The target was a guanylate cyclase-related protein from Sphingomonadales.

Target sequence: MKGIIYSELVGFLDEKGGPSFTEEVLAGADLPHGGAFSRVSRYPWEQAVQVVASASRISGADAGDLCEEFGRFLFDRFTVLYTDIVERYPTAEGMLAHVEDHIHEEVRVLYPDAEPPHVASRKEGDGFVVEYSSHRPFAHIAYGLVQGCMKHFDDPRSINWLDRDPSGQTAFFRIQ

Starting minibinder sequence: NLPDFSDPEERRRVLRRLRRRLEEIYEEEGENAVEFYFFELDFFVPDFFGELFDEMEDVYDEFMEEIEAQ

A model of the two together, with the target as the first chain:
Amino acid sequence: MKGIIYSELVGFLDEKGGPSFTEEVLAGADLPHGGAFSRVSRYPWEQAVQVVASASRISGADAGDLCEEFGRFLFDRFTVLYTDIVERYPTAEGMLAHVEDHIHEEVRVLYPDAEPPHVASRKEGDGFVVEYSSHRPFAHIAYGLVQGCMKHFDDPRSINWLDRDPSGQTAFFRIQ
Amino acid sequence: NLPDFSDPEERRRVLRRLRRRLEEIYEEEGENAVEFYFFELDFFVPDFFGELFDEMEDVYDEFMEEIEAQ
């Protein structure tokens, strides 16, 4: 997994509890490099889980709640890092729908015979459904990203869990 | 239906198309768009490519190093 998500995770910990908290979390995460994440390097996704687990133990906060908070933080970071991309969309639903269509298009550029799964959103009734499915247990981060997106676009609709795997590997969220 | 990437020729075609696509996005929209493009793949569909995704990450890392060196 790319080092940008880890450098943003460290930044999230700094914002949440300050540098002393971050140092304690990283020291407690049993990392081979001690938490010296490079933005341009690649790291096993398990190290993000180890950091969150350490933060949960030290703060007493639920790990899923921390992941949701991080997802919201990460979306706010995307509005700064990728302003020109985010500002193309007038609505949250428009951005989420574009991610779905864009991913399908780009997967077919790489593999023309692909039938990619639904990965971001699809319309359902007067709302829409977002799907997360990965070997990585980050459904709560995905939930937080959607929350951040809705907040950024001032969309007042609620987000609710439809279904989720306790591992965090699969989930569906309904926005209505 | 996940694809079967056991064929080395199919794997090479995917990696070559990825490199070309990264170049196109960079030329048209710049470095930040390349980063966001690969984040979307990495976060949402790594399992679609299975173990081929490790080689895709290598292609991306090489590309990013090349544009940083310019």
């Amino acid at each position: 997994m790319k080092g940008i998500i880890y450098s943003e995770l460290v930044g999230f910990l700094d914002e949440k509890g300050g540098p002393s908290f971050t140092e304690e979390v990283l020291a407690g995460a049993d990392l081979p490099h001690g938490g010296a994440f490079s933005r341009v390097s690649r790291y096993p996704w398990e190290q993000a889980v180890q950091v969150v687990a350490s933060a949960s133990r030290i703060s007493g906060a639920d790990a899923g709640d921390l992941c949701e908070e991080f997802g919201r933080f990460l979306f706010d970071r995307f509005t700064v890092l990728y302003t020109d991309i985010v500002e193309r969309y007038p609505t949250a639903e428009g951005m989420l729908a574009h991610v779905e269509d864009h991913i399908h298009e780009e997967v077919r550029v790489l593999y023309p015979d692909a039938e990619p799964p639904h990965v971001a959103s699809r319309k359902e009734g007067d709302g829409f459904v977002v799907e997360y499915s990965s070997h990585r247990p980050f459904a709560h981060i995905a939930y937080g990203l959607v929350q951040g997106c809705m907040k950024h676009f001032d969309d007042p609709r609620s987000i609710n869990w439809l279904d989720r795997d306790p591992s965090g590997q699969t989930a569906f969220f309904r926005i209505q | 239906n996940l694809p079967d990437f056991s064929d080395p020729e199919e794997r090479r075609r995917v990696l070559r198309r990825l490199r070309r696509r990264l170049e196109e996005i960079y030329e048209e929209e710049g470095e930040n768009a390349v980063e966001f493009y690969f984040f979307e793949l990495d976060f949402f569909v790594p399992d679609f490519f299975g173990e081929l995704f490790d080689e895709m990450e290598d292609v991306y890392d090489e590309f990013m190093e090349e544009i940083e060196a310019q």

All structures and effects on binding described here were computed estimates, and none was measured.

The first mutant changed D to E at position 54 of the binder, where the backbone hydrogen-bonded to the target's R42. The substitution was predicted to be neutral for binding and was not kept. The bond persisted, as might be expected of one made through the backbone.

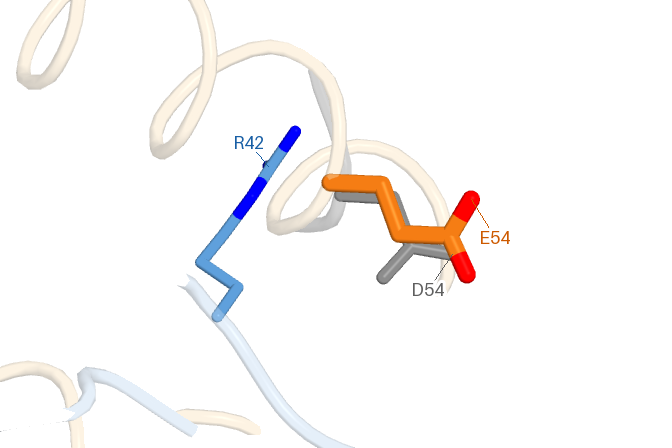
D to E at position 54 beside the target's R42, with the old side chain gray, the new one orange and target residues blue. In every panel, a dashed line is a polar contact in that particular model; the text goes by what most predictions agree on, which may be fewer bonds.

The next mutant combined A to R at position 33, F to A at 39 and E to P at 40. On the target, A33 had grazed I85, F39 had rested against I5 and F78, and E40 had touched I103 and hydrogen-bonded to H102. The modelled complex seemed more loosely bound. R33 sat near the target's like-charged R88, A39 made no lasting contact, and P40 lost the hydrogen bond. Repulsion, lost packing or a proline straining the helix could each have contributed.

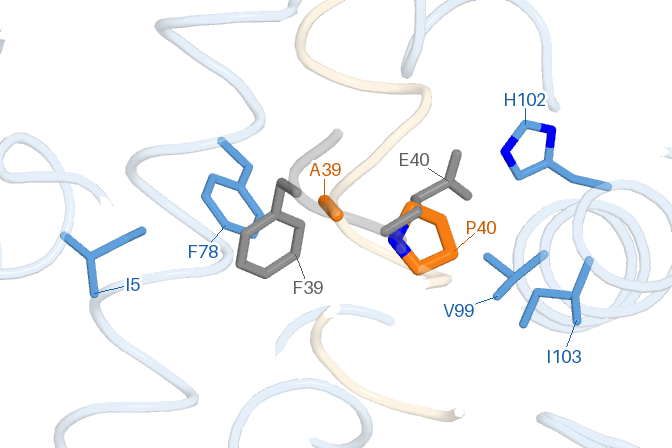
E to P at position 40 and F to A at 39, with the target's I5, F78, V99, H102 and I103.

V to I at position 45 was paired with F to Q at 48. V45 had touched the target's I103 and V119, and F48 its V107, Y111 and A114. In the prediction, the pair appeared to compromise binding. Both positions lost their packing, and polar glutamine was probably a poor replacement for a ring on this largely nonpolar patch.

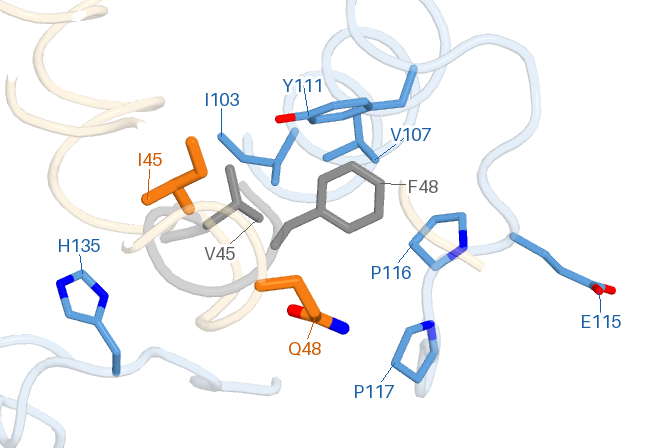
F to Q at position 48 and V to I at 45, near the target's I103, V107, Y111 and P117.

Next evaluated were F to W at position 36 and F to H at 44. F36 had lain against the target's F78, Y82 and I85, and F44 against its V99, I103 and V119. The result was a tighter predicted binder and became the running best. W36 additionally reached the target's M95, while H44 gave up V119. The larger ring at 36 plausibly filled its site better, although neither substitution was tested alone.

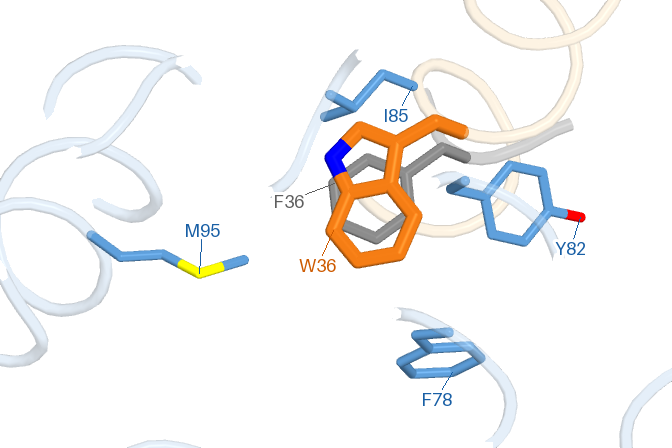
F to W at position 36 among the target's F78, Y82, I85 and M95.

F to W at position 43 altered a residue that now touched the target's Y132 and L145. This mutant was expected to bind more strongly than the running best, and replaced it. W43 kept those neighbors and added the target's F138, I141 and A142, suggesting a hydrophobic pocket with more room than phenylalanine could fill.

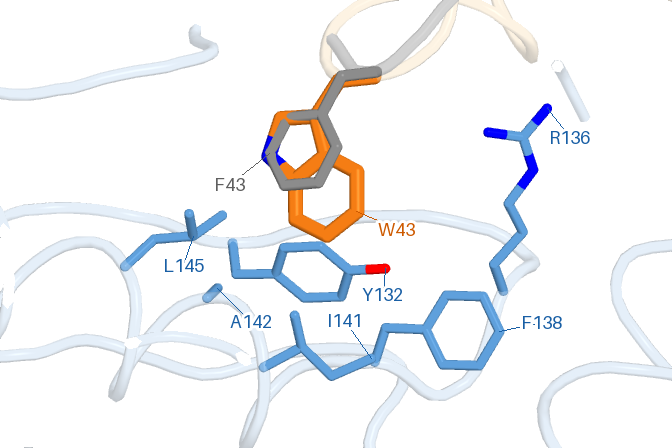
F to W at position 43 among the target's Y132, F138, I141, A142 and L145.

D to E at position 42 lengthened a residue that held the target's R136 through a salt bridge and a backbone hydrogen bond. The prediction was no real change in binding, and D42 stayed. E42 touched the target's M1 and formed salt bridges with its R42 and R136, but the binder's D54 and D58 lost hold of that R42. Gains and losses may have cancelled.

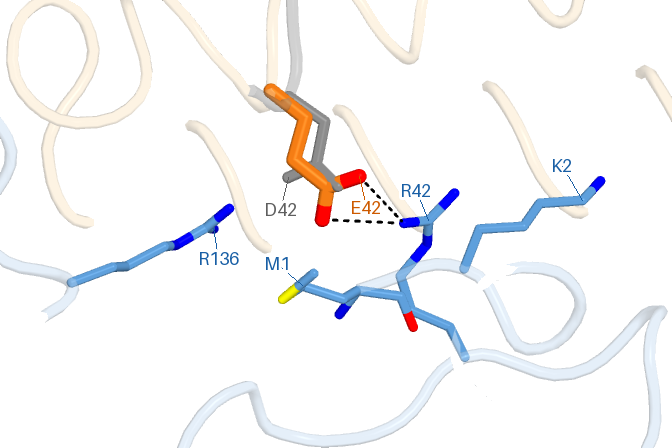
D to E at position 42, with the target's M1, K2, R42 and R136.

Another mutant carried R to S at position 21, W to N at 36 and F to H at 48. R21 had formed a salt bridge with the target's E106, W36 had filled the site around its F78, and F48 had covered its V107, Y111, A114 and P117. Together the substitutions were highly unfavorable for predicted binding. The mutant could not be placed reliably on the target, so its contacts were unknown. Removing an ion pair and two large hydrophobic side chains probably left too little anchorage.

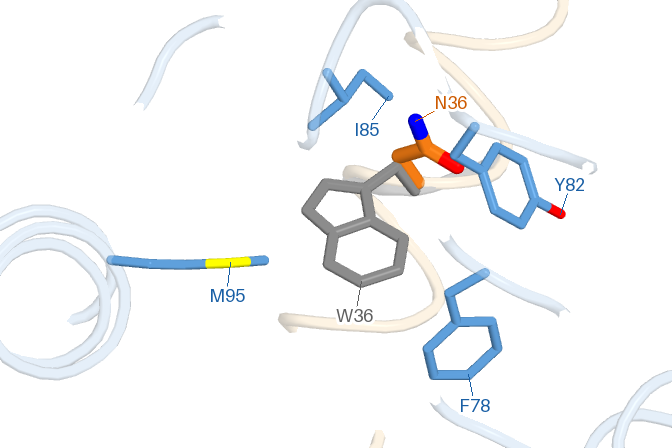
W to N at position 36, laid onto the earlier design's pose, with the target's F78, Y82, I85 and M95.

D to S at position 54 revisited the residue whose backbone bonded to the target's R42. The modelled complex seemed just as tightly bound, and D54 stayed. S54 only brushed that arginine, so the bond appeared dispensable.

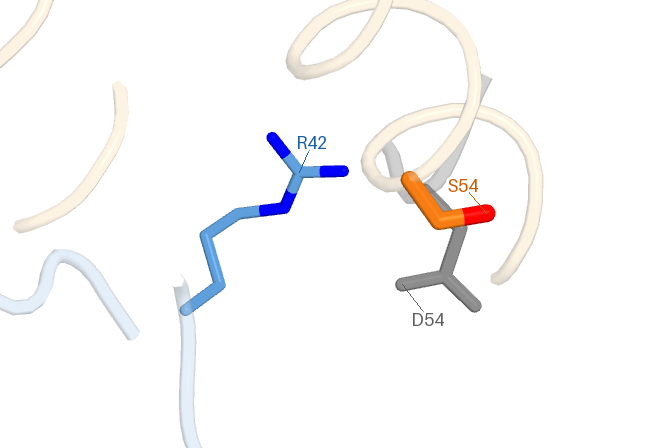
D to S at position 54 beside the target's R42.

E to L at position 40 came with P to A at 46 and E to M at 57. On the target, E40 now only skimmed V99, H102 and I103, P46 touched H135 and R136, and E57 formed a salt bridge with R42. The set appeared to boost predicted binding and became the running best. L40 settled against the target's V99 and I103, A46 merely grazed its R136, and M57 lay along its K2 and R42. Replacing a charge with leucine beside nonpolar residues was a plausible benefit, as was removing a helical proline, but their shares could not be separated.

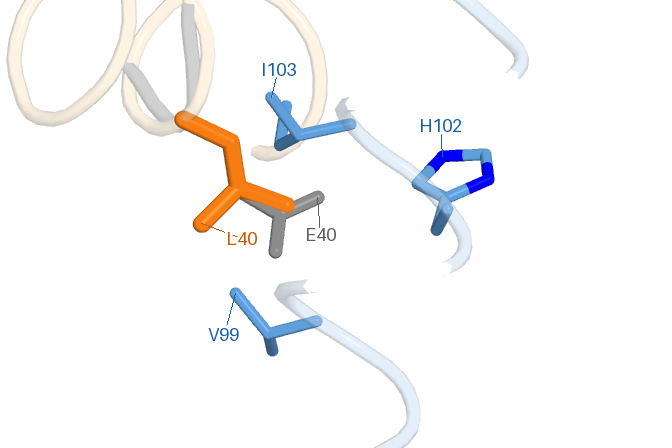
E to L at position 40, with the target's V99, H102 and I103.

R to E at position 13 was then evaluated with D to E at 42. R13 had no persistent target contact, while D42 bonded to the target's R136 and the backbone of its K2. The mutant was computed to bind about as tightly as the running best and was set aside. E13 made no lasting contact either. E42 kept the hydrogen bonds and touched the target's M1 but lost the salt bridge, again an apparently even trade.

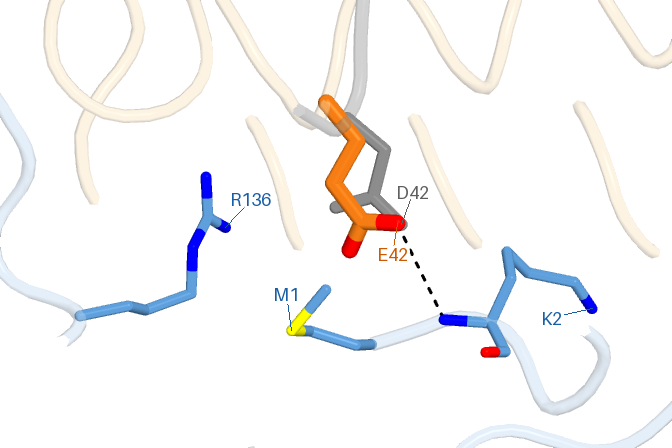
D to E at position 42, with the target's M1, K2 and R136.

V to A at position 45 shortened a side chain resting on the target's I103 and V107. Binding was expected to be on par with the running best, which stood. A45 scarcely reached those residues, but the binder's L41 now met the target's L110, perhaps compensating.

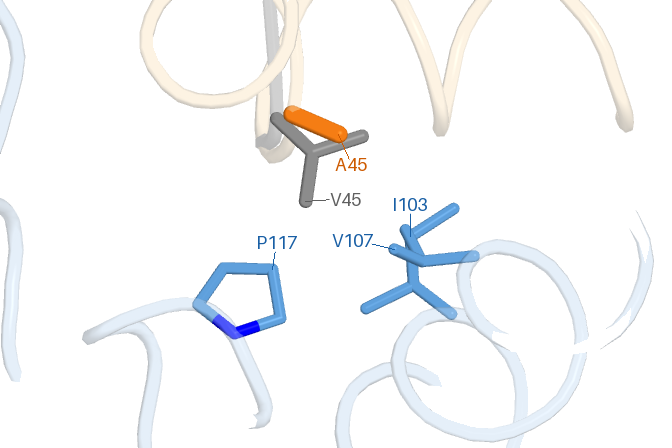
V to A at position 45, with the target's I103, V107 and P117.

A to E at position 33 placed an acid where alanine had grazed the target's I85. The prediction showed no real effect on binding, and A33 stayed. E33 leaned on that isoleucine and paired with the target's R88, while the binder's N32 lost its hydrogen bond to the target's L81 backbone. An added salt bridge did not guarantee a gain.

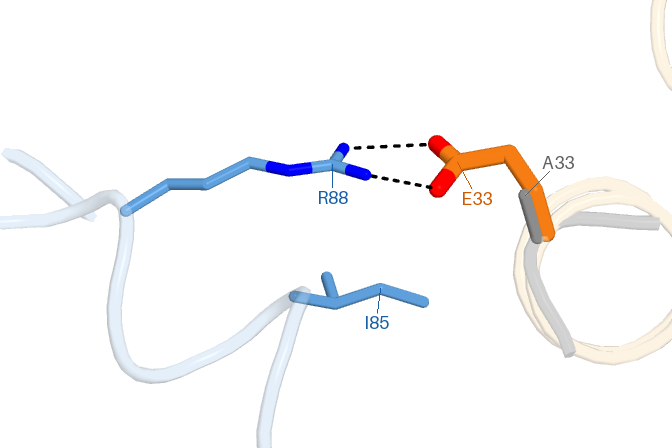
A to E at position 33, with the target's I85 and R88.

Y to R at position 37 replaced a ring lying against the target's E106. The substitution was predicted to be unfavorable for binding. R37 formed a salt bridge with that glutamate, but the binder's F38 lost contact with the target's K2. Because the binder's R21 already paired with the same glutamate, another cation may have been worth less than the ring.

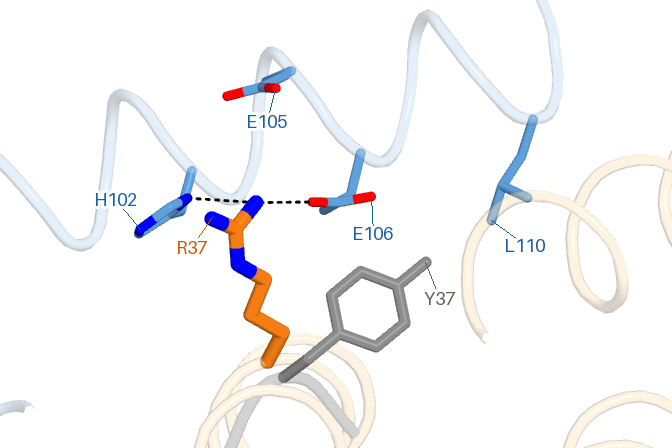
Y to R at position 37, with the target's H102, E105, E106 and L110.

E to V at position 35 was combined with D to N at 42 and M to I at 57. On the target, E35 had bonded to R39 and Y82, D42 to K2 and R136, and M57 had touched K2 and R42. The modelled complex seemed far more loosely bound. V35 lost its bonds, N42 held the target's R136 by hydrogen bonds only, and I57 kept its neighbors. Removing two acids facing a basic region was a likely cause.

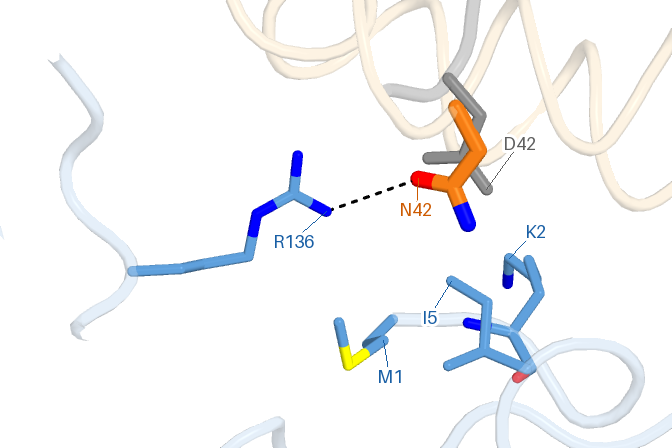
D to N at position 42, with the target's M1, K2, I5 and R136.

A further mutant carried E to D at position 10, E to A at 29 and F to N at 49. On the target, E10 had touched Y111, E29 had paired with R88, and F49 had covered V107 and L110. The set appeared to compromise predicted binding severely. D10 and N49 made no lasting contact, and A29 lost the salt bridge. Lost hydrophobic cover and charge pairing may both have mattered.

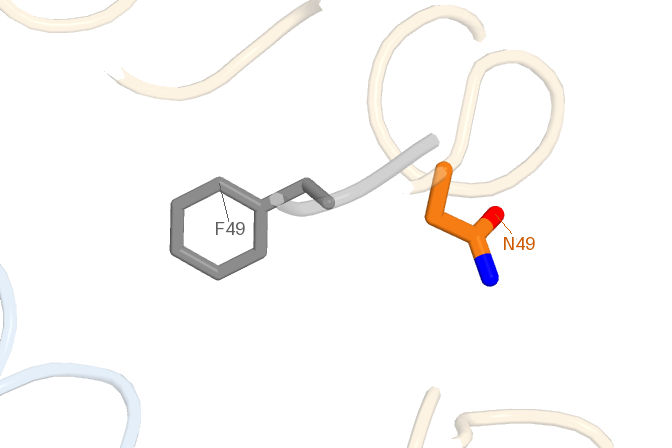
F to N at position 49, with the old binder laid onto the new pose and no target residue close enough to draw.

N to Y at position 1 was evaluated with E to D at 35 and L to I at 40. On the target, N1 had brushed E115, E35 had bonded to R39 and Y82, and L40 had touched V99 and I103. The result was a looser predicted binder than the running best. Y1 found no stable partner, and I40 kept the same neighbors. D35 switched from the target's R39 to its K2, which lost its salt bridge to the binder's D61. The contacts did not clearly explain the decline.

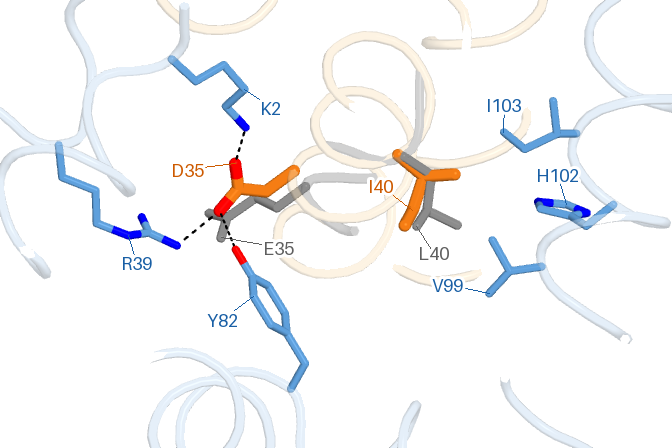
E to D at position 35 and L to I at 40, with the target's K2, R39, Y82, V99, H102 and I103.

F to L at position 39 came with L to E at 41 and F to K at 48. On the target, F39 had touched I5 and F78, L41 had skimmed I103 and L110, and F48 had covered the patch around V107 and Y111. This mutant was expected to bind far more weakly than the running best. L39 kept its neighbors, but E41 approached the target's like-charged E106, and K48 withdrew from most of the patch. Repulsion and lost packing probably acted together.

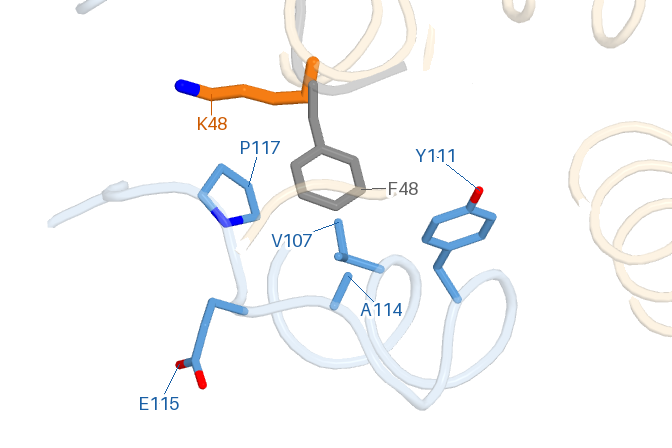
F to K at position 48, with the target's V107, Y111, A114, E115 and P117.

The best design overall carried W36, L40, W43, H44, A46 and M57. It was predicted to bind far better than the starting design, with a confidently modelled interface.

Final sequence: NLPDFSDPEERRRVLRRLRRRLEEIYEEEGENAVEWYFFLLDWHVADFFGELFDEMMDVYDEFMEEIEAQ

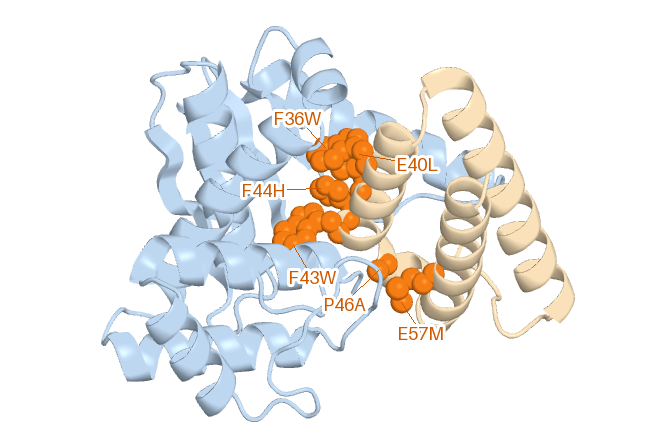
The final complex, with the target pale blue, the binder pale orange and side chains differing from the start as orange spheres.

The predictions favored a binder whose second helix presented large hydrophobic side chains to the target. Tryptophan at 43, in the pocket around the target's Y132 and L145, had the clearest support. Tryptophan at 36 and leucine at 40 suited the nonpolar sites around the target's F78 and I103, although each arrived with other substitutions. Phenylalanines at 39, 48 and 49 completed this face, and tyrosine outperformed arginine at 37.

Around that core, the favored design paired the binder's E35 with the target's R39, D42 with R136, E29 with R88, and R21 with E106. Either acid served at 42, and positions 45 and 54 tolerated smaller residues. The predictions argued, on the evidence of combined substitutions, against polar or charged residues at 36, 48 and 49, proline at 40, removal of the paired acids, and like charges beside the target's R88 or E106.